# Designing a minibinder for a glutaredoxin domain

The target is a glutaredoxin domain-containing protein from Saccharomycetales.

Target sequence: MVSAQTTEKVKQLIKTKPVFIASKTYCPYCSATKKTIEQITKEAYVLELDEEADGAEIQEALLELTGQRTVPNVFIGGQHIGGNSDVQVLKSQDKLEEKIKAVL

Starting binder: SEEEEDEGLSEEDKEILSRLNRRKMARPLRKRAKARGISWKSSDAALKAIIYDMFKDHYSDMSEKLKKRMARRVIRQYRREMRAAQ

Predicted structure:
């Protein structure tokens, strides 16, 4: 059961961080996403769920809010982008940098 | 390891495999194995099942070849660390 406090915490991260990445430190797809975004900005907010005491509850909140349980779980300007494959598609289309810069 | 780990993997899969942090993945493997009563000396199949559950919880759309390669590397690292701790 996800608390209202955790859900609100996650909503505030999505709303207030121009680039928000829910991640796990051991996840190679998360590593690939972070590298790709780092080439554009150093200001992404990365939450490593495996290092957070409430990480499992945060992950459940993200599932409830977006339909996606997996990491990386990426938001740009409050918009749910998806995972690594979605980020790489935007990059390949030359749209990722524009989207990030529009919300910095 | 440089053996046949790259055999049959796409370039994308090879890139993802190169980013695998085996040491960091061994820690949640140890926790899950303990919870299930599964020894680090158990069969590769038993440990792989645990790792595959970790993949389902945290990764989308991994190929079976990539899963097998990553699991093999993680198990090898995990057993190395457990043996050193004995």
């Amino acid at each position: 059961m996800v608390s209202a406090q955790t859900t609100e915490k996650v909503k505030q991260l999505i709303k207030t961080k121009p680039v928000f990445i829910a991640s796990k430190t051991y996840c190679p797809y998360c590593s690939a996403t972070k590298k790709t975004i780092e080439q554009i900005t150093k200001e992404a907010y990365v939450l490593e769920l495996d290092e957070e005491a409430d990480g499992a509850e945060i992950q459940e909140a993200l599932l409830e809010l977006t339909g996606q349980r997996t990491v990386p779980n990426v938001f740009i300007g409050g918009q749910h982008i998806g995972g690594n494959s979605d980020v790489q598609v935007l990059k390949s289309q030359d749209k990722l940098e524009e989207k990030i810069k529009a919300v910095l | 390891s440089e053996e046949e780990e790259d055999e049959g993997l796409s370039e994308e899969d090879k890139e993802i495999l190169s980013r695998l942090n085996r040491r960091k993945m061994a820690r949640p493997l140890r926790k899950r194995a303990k919870a299930r009563g599964i020894s680090w000396k158990s069969s590769d199949a038993a440990l792989k099942a645990i790792i595959y559950d970790m993949f389902k919880d945290h990764y989308s759309d991994m190929s079976e070849k990539l899963k097998k390669r990553m699991a093999r590397r993680v198990i090898r690292q995990y057993r190395r660390e457990m043996r050193a701790a004995q």

Every structure here is predicted, and every binding outcome is computed from those structures rather than measured.

## 1. L66Y

Problem: Binder L66, in helix 5, grazes target Y29. Does L66Y bring stronger predicted binding than the starting design?

Solution: No, predicted binding weakens, and the start remains the reference, meaning the best design so far. No reliable pose emerges to explain why.

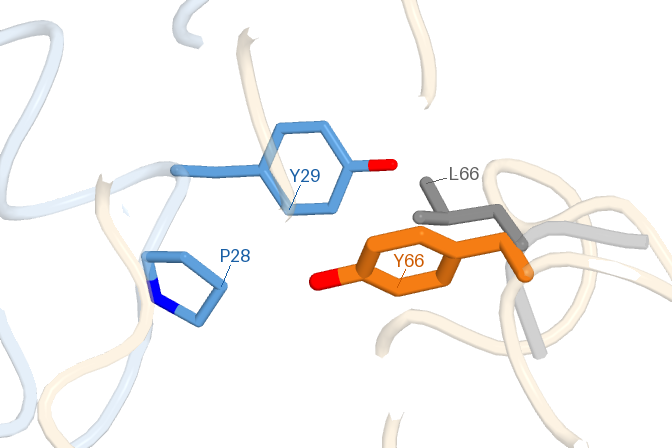
L66Y near target P28 and Y29, with the old side chain gray, the new one orange and target residues blue. Throughout, dashed lines are the polar contacts of just the one model drawn; the text follows the consensus of the predictions, so the two can differ.

## 2. P28G

Problem: Binder P28, in helix 3, rests against target Y26. Does P28G impair modelled binding?

Solution: Yes, it does. The variant's placement is uncertain, but glycine lacks the ring that probably supports target Y26.

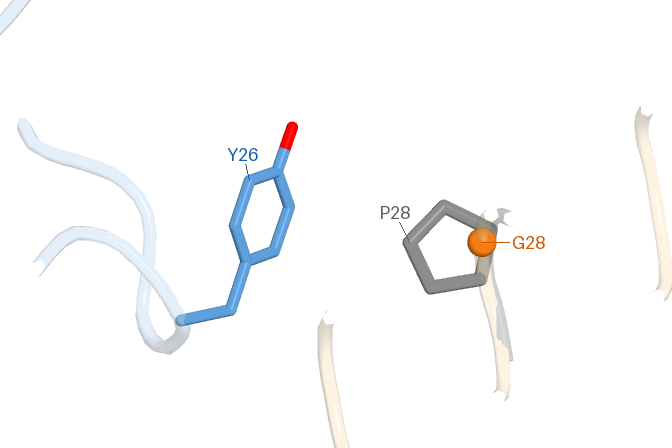
P28G laid onto the earlier pose, beside target Y26.

## 3. I16Y

Problem: Binder I16, in helix 2, lies against target P28 and Y29. True or false: I16Y changes predicted binding very little.

Solution: False; predicted binding deteriorates. No dependable pose results, though tyrosine may be too bulky here.

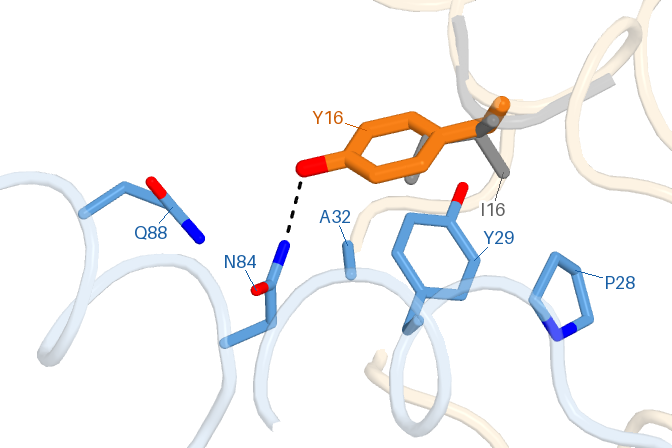
I16Y among target P28, Y29, A32, N84 and Q88.

## 4. K24R+D57R

Problem: Binder K24 (helix 3) touches target T25 and Y26, while binder D57 (helix 4) makes a backbone hydrogen bond with target Q59. Is K24R+D57R a predicted downgrade?

Solution: Yes, a large one. Without a trustworthy pose or separate variants, neither substitution can take the blame.

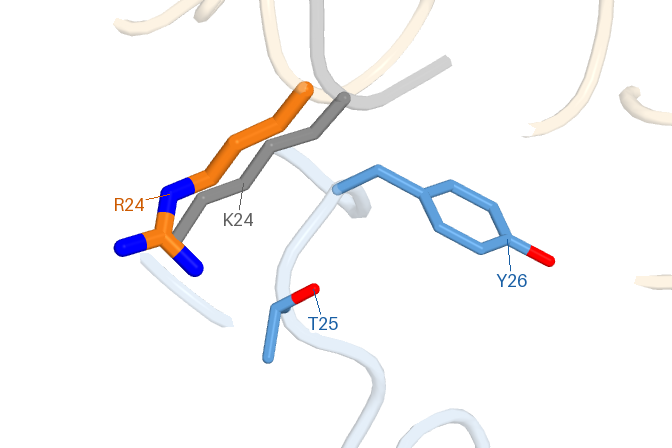
K24R beside target T25 and Y26.

## 5. H58M

Problem: Binder loop residue H58 touches and hydrogen-bonds to target K24 and Y26, and pairs backbones with target V71. Does H58M gain or lose predicted affinity?

Solution: It gains a great deal and becomes the reference. M58 lies across target Y26, C27, P28 and Y29. Binder D57 takes over the V71 backbone bond and forms a salt bridge with target K24. A nonpolar side chain probably suits this patch of rings and sulfur better.

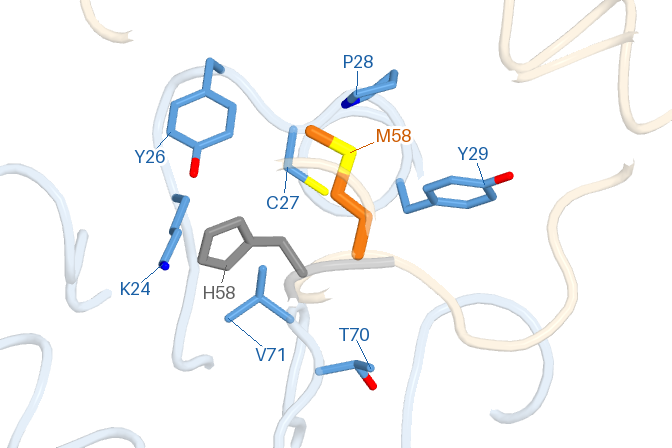
H58M with target K24, Y26 through Y29, and V71.

## 6. M58F+Y59G

Problem: Binder M58 covers target Y26 through Y29, and its loop neighbor Y59 touches Y29. Is M58F+Y59G expected to make the binder stick better?

Solution: Yes, predicted binding improves, and both substitutions carry forward. F58 covers the same patch, while G59 only brushes target T70 and V71. An aromatic ring may fit the patch more snugly, but this pair cannot separate the two effects.

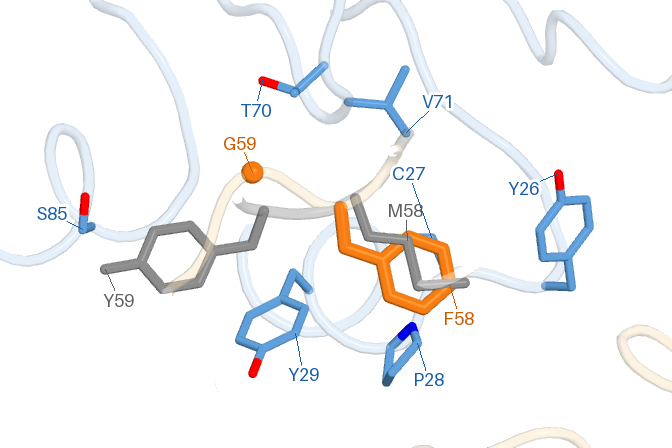
M58F+Y59G with target Y26 through Y29, T70 and V71.

## 7. K24I+R36Q

Problem: In binder helix 3, K24 touches target T25 and Y26, and R36 has no consistent target partner. Does K24I+R36Q strengthen computed binding?

Solution: No; it roughly matches the reference, which stays. I24 keeps both contacts and Q36 gains none, suggesting that neither positive charge is essential here.

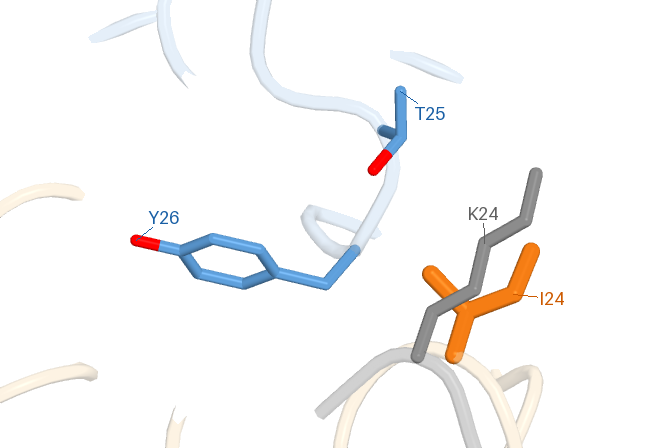
K24I beside target T25 and Y26.

## 8. L20E

Problem: Binder L20, in helix 3, just reaches target P28. Does L20E impair predicted binding?

Solution: No, it improves it, giving a new reference. E20 makes no lasting contact, but the interface shifts. Binder R19 leaves target P28 and S31, binder N21 meets that proline, and binder K24 and E12 hydrogen-bond to target S31 and N84, respectively. The benefit is probably indirect.

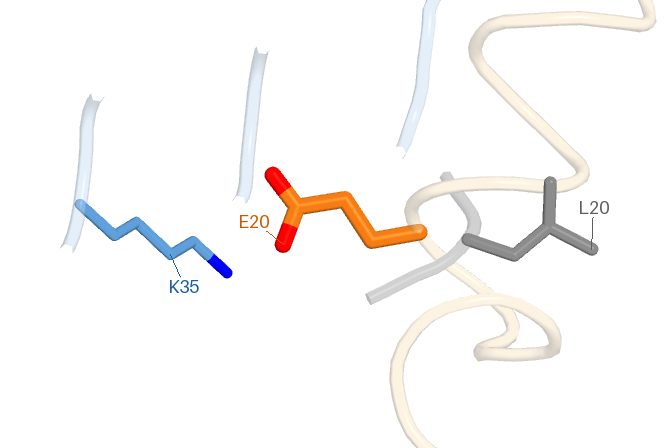
L20E and target K35, with the old binder laid onto the new pose.

## 9. D57Y+F58L

Problem: Binder D57 bonds with target K24, Q59 and V71, while binder F58 spans target Y26 through Y29. True or false: D57Y+F58L hardly changes modelled binding.

Solution: False; it deteriorates sharply. Y57 keeps the V71 backbone bond and touches target R69, but loses the salt bridge and Q59 bond. L58 reaches only Y26 and C27, and binder R32 loses a hydrogen bond to target Y26. Lost charge and reduced coverage may both contribute.

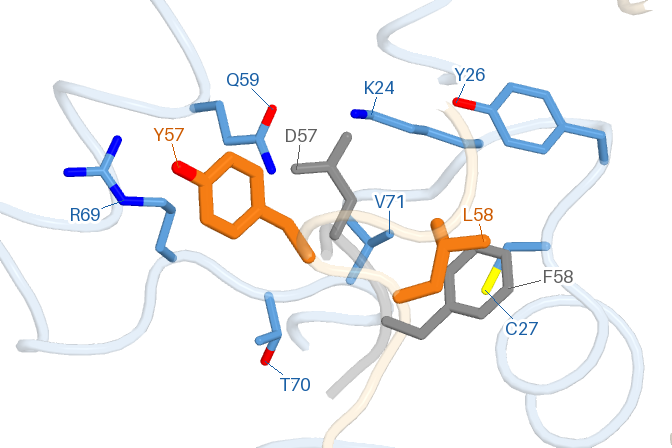
D57Y+F58L with target K24, Y26, C27, Q59, R69 and V71.

## 10. F58M

Problem: Binder F58 sits on target Y26 through Y29. Should F58M be considered a predicted downgrade?

Solution: Yes, a downgrade. M58 misses target Y29, and binder R32 again loses its Y26 bond. This isolates phenylalanine's advantage over methionine, which likely comes from its broader surface.

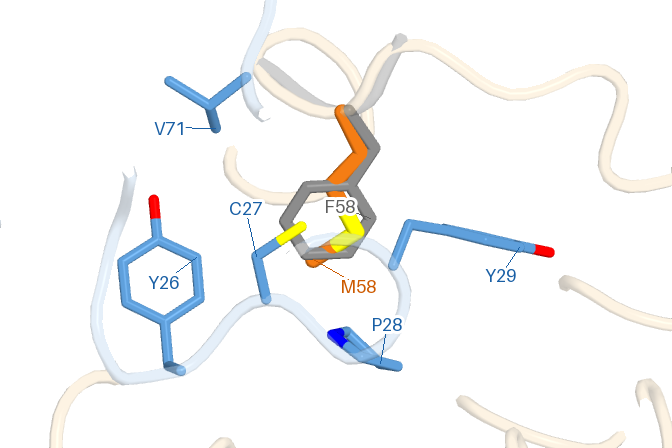
F58M with target Y26 through Y29 and V71.

## 11. G59P

Problem: Binder loop residue G59 skims target T70. Does G59P gain or lose computed affinity?

Solution: It gains, and becomes the reference. P59 leans on target Y29. Proline adds nonpolar surface and restricts the backbone, which may steady the loop beside F58.

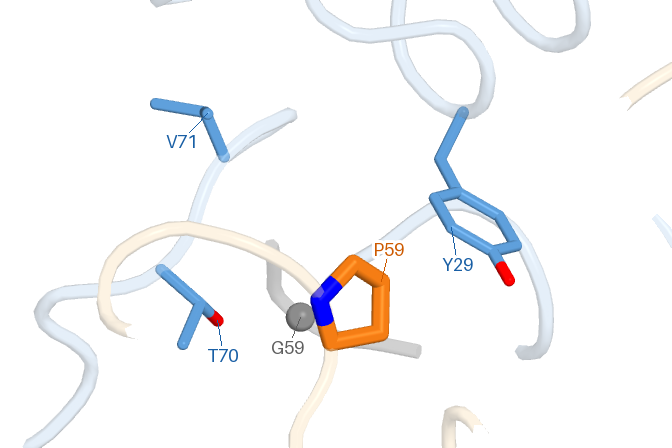
G59P with target Y29, T70 and V71.

## 12. I16E

Problem: Binder I16 contacts target P28 and Y29. Would you expect I16E to make the binder stick better?

Solution: No, predicted binding is much worse. E16 keeps both contacts and even hydrogen-bonds to Y29, while binder M25 leaves target Y26. Partly burying a charge probably costs more than the new bond repays.

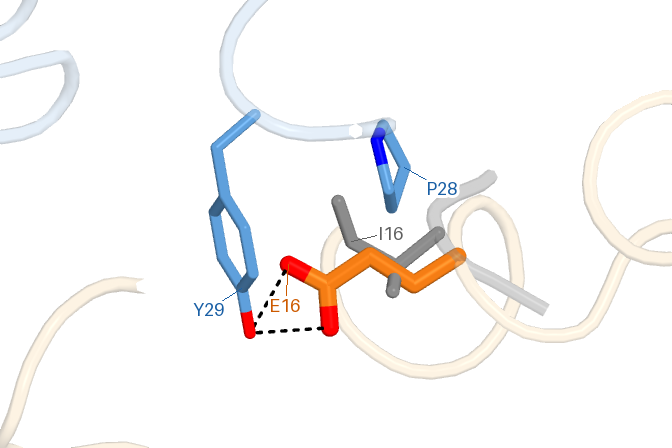
I16E beside target P28 and Y29.

## 13. M62Y

Problem: Binder loop residue M62 rests on target Y29. Does M62Y bring stronger predicted binding than the reference?

Solution: No, predicted binding weakens. Y62 still touches Y29, but binder R32 loses its bond to target Y26. The stiffer, larger side chain may nudge the interface out of alignment.

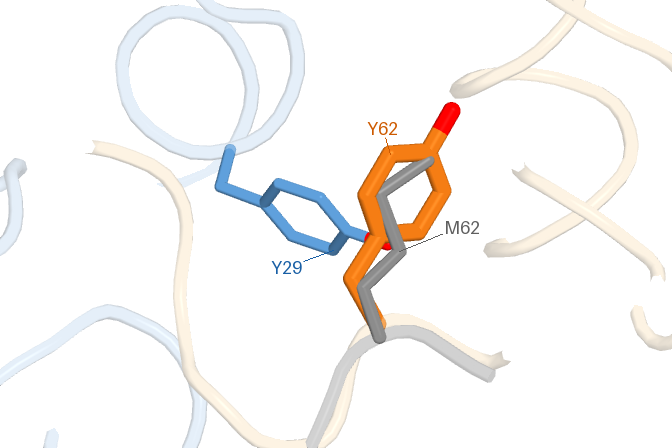
M62Y beside target Y29.

## 14. I16G+K56Y

Problem: Binder I16 meets target P28 and Y29, and binder K56 (helix 4) grazes target T70. Does I16G+K56Y impair modelled binding?

Solution: Yes, severely. G16 retains only a faint contact with target P28. Y56 touches target R69 and makes a backbone hydrogen bond with it, while binder E12 and D13 engage target Y29. These gains may not replace isoleucine's packing, though neither substitution is tested alone.

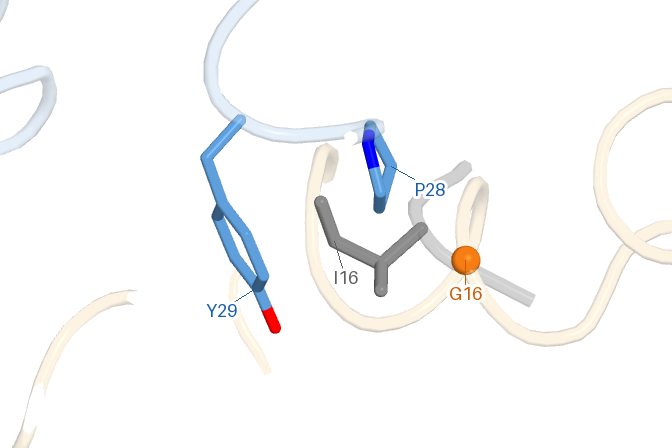
I16G beside target P28 and Y29.

## 15. I16V

Problem: Binder I16 presents a branched side chain to target P28 and Y29. True or false: I16V changes predicted binding very little.

Solution: True, and the reference keeps I16. V16 holds both contacts, so a slightly smaller branched hydrocarbon apparently suffices.

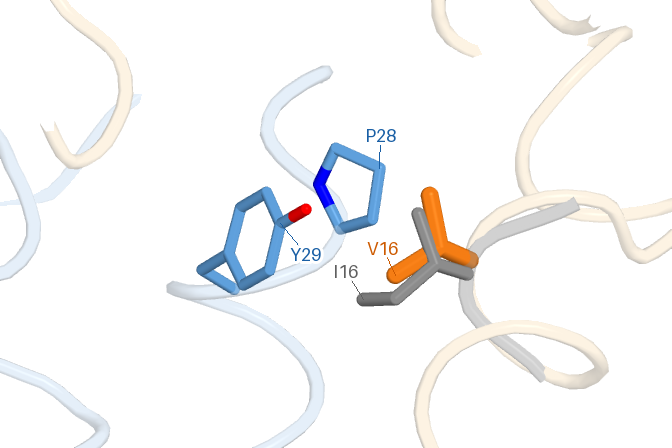
I16V beside target P28 and Y29.

## 16. F58S

Problem: Binder F58 lies across target Y26 through Y29. Is F58S a predicted downgrade from the reference?

Solution: Yes, a steep one. S58 touches only Y26. Binder D57 loses its salt bridge and Q59 bond, and binder R32 its Y26 bond. A salt bridge from binder E20 to target K35 and new backbone hydrogen bonds do not compensate. Serine is probably too small and polar for this patch.

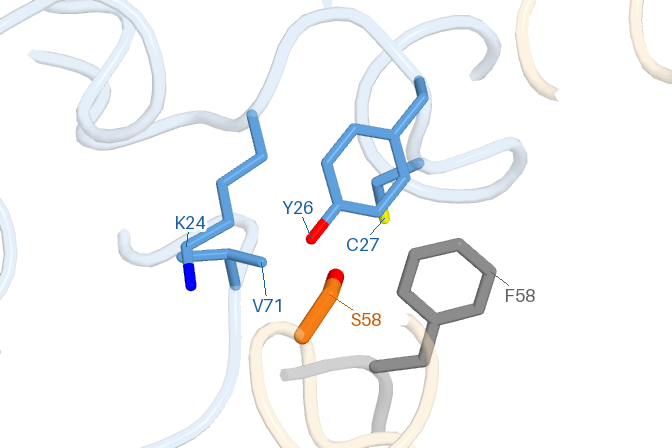
F58S with target K24, Y26, C27 and V71, the old binder laid onto the new pose.

## What the predictions favor

The best design carries L20E+H58F+Y59P. It ranks far above the start, and its interface is predicted with confidence.

Final binder: SEEEEDEGLSEEDKEILSRENRRKMARPLRKRAKARGISWKSSDAALKAIIYDMFKDFPSDMSEKLKKRMARRVIRQYRREMRAAQ

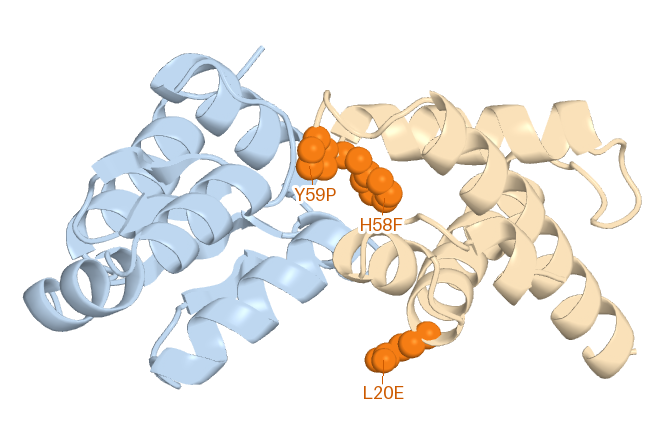
The final complex, target pale blue and binder pale orange, with side chains that differ from the start as orange spheres.

The predictions favor nonpolar coverage of target Y26 through Y29. Binder position 58 is central: phenylalanine beats methionine, which far outperforms histidine, and serine fares badly. Around it, they favor proline at 59, methionine over tyrosine at 62, and proline over glycine at 28. Position 16 does best with isoleucine or valine against target P28 and Y29.

Polar contacts border this patch. Binder D57 engages target K24, Q59 and V71 and seems worth keeping, although it is only replaced alongside other substitutions. The bond from binder R32 to target Y26 disappears in several poorer variants, and glutamate at binder position 20 appears to help indirectly.

The predictions argue against shrinking binder residue 58, placing glutamate at 16, or introducing tyrosine at 16, 62 or 66. In these variants, extra hydrogen bonds do not make up for lost nonpolar packing.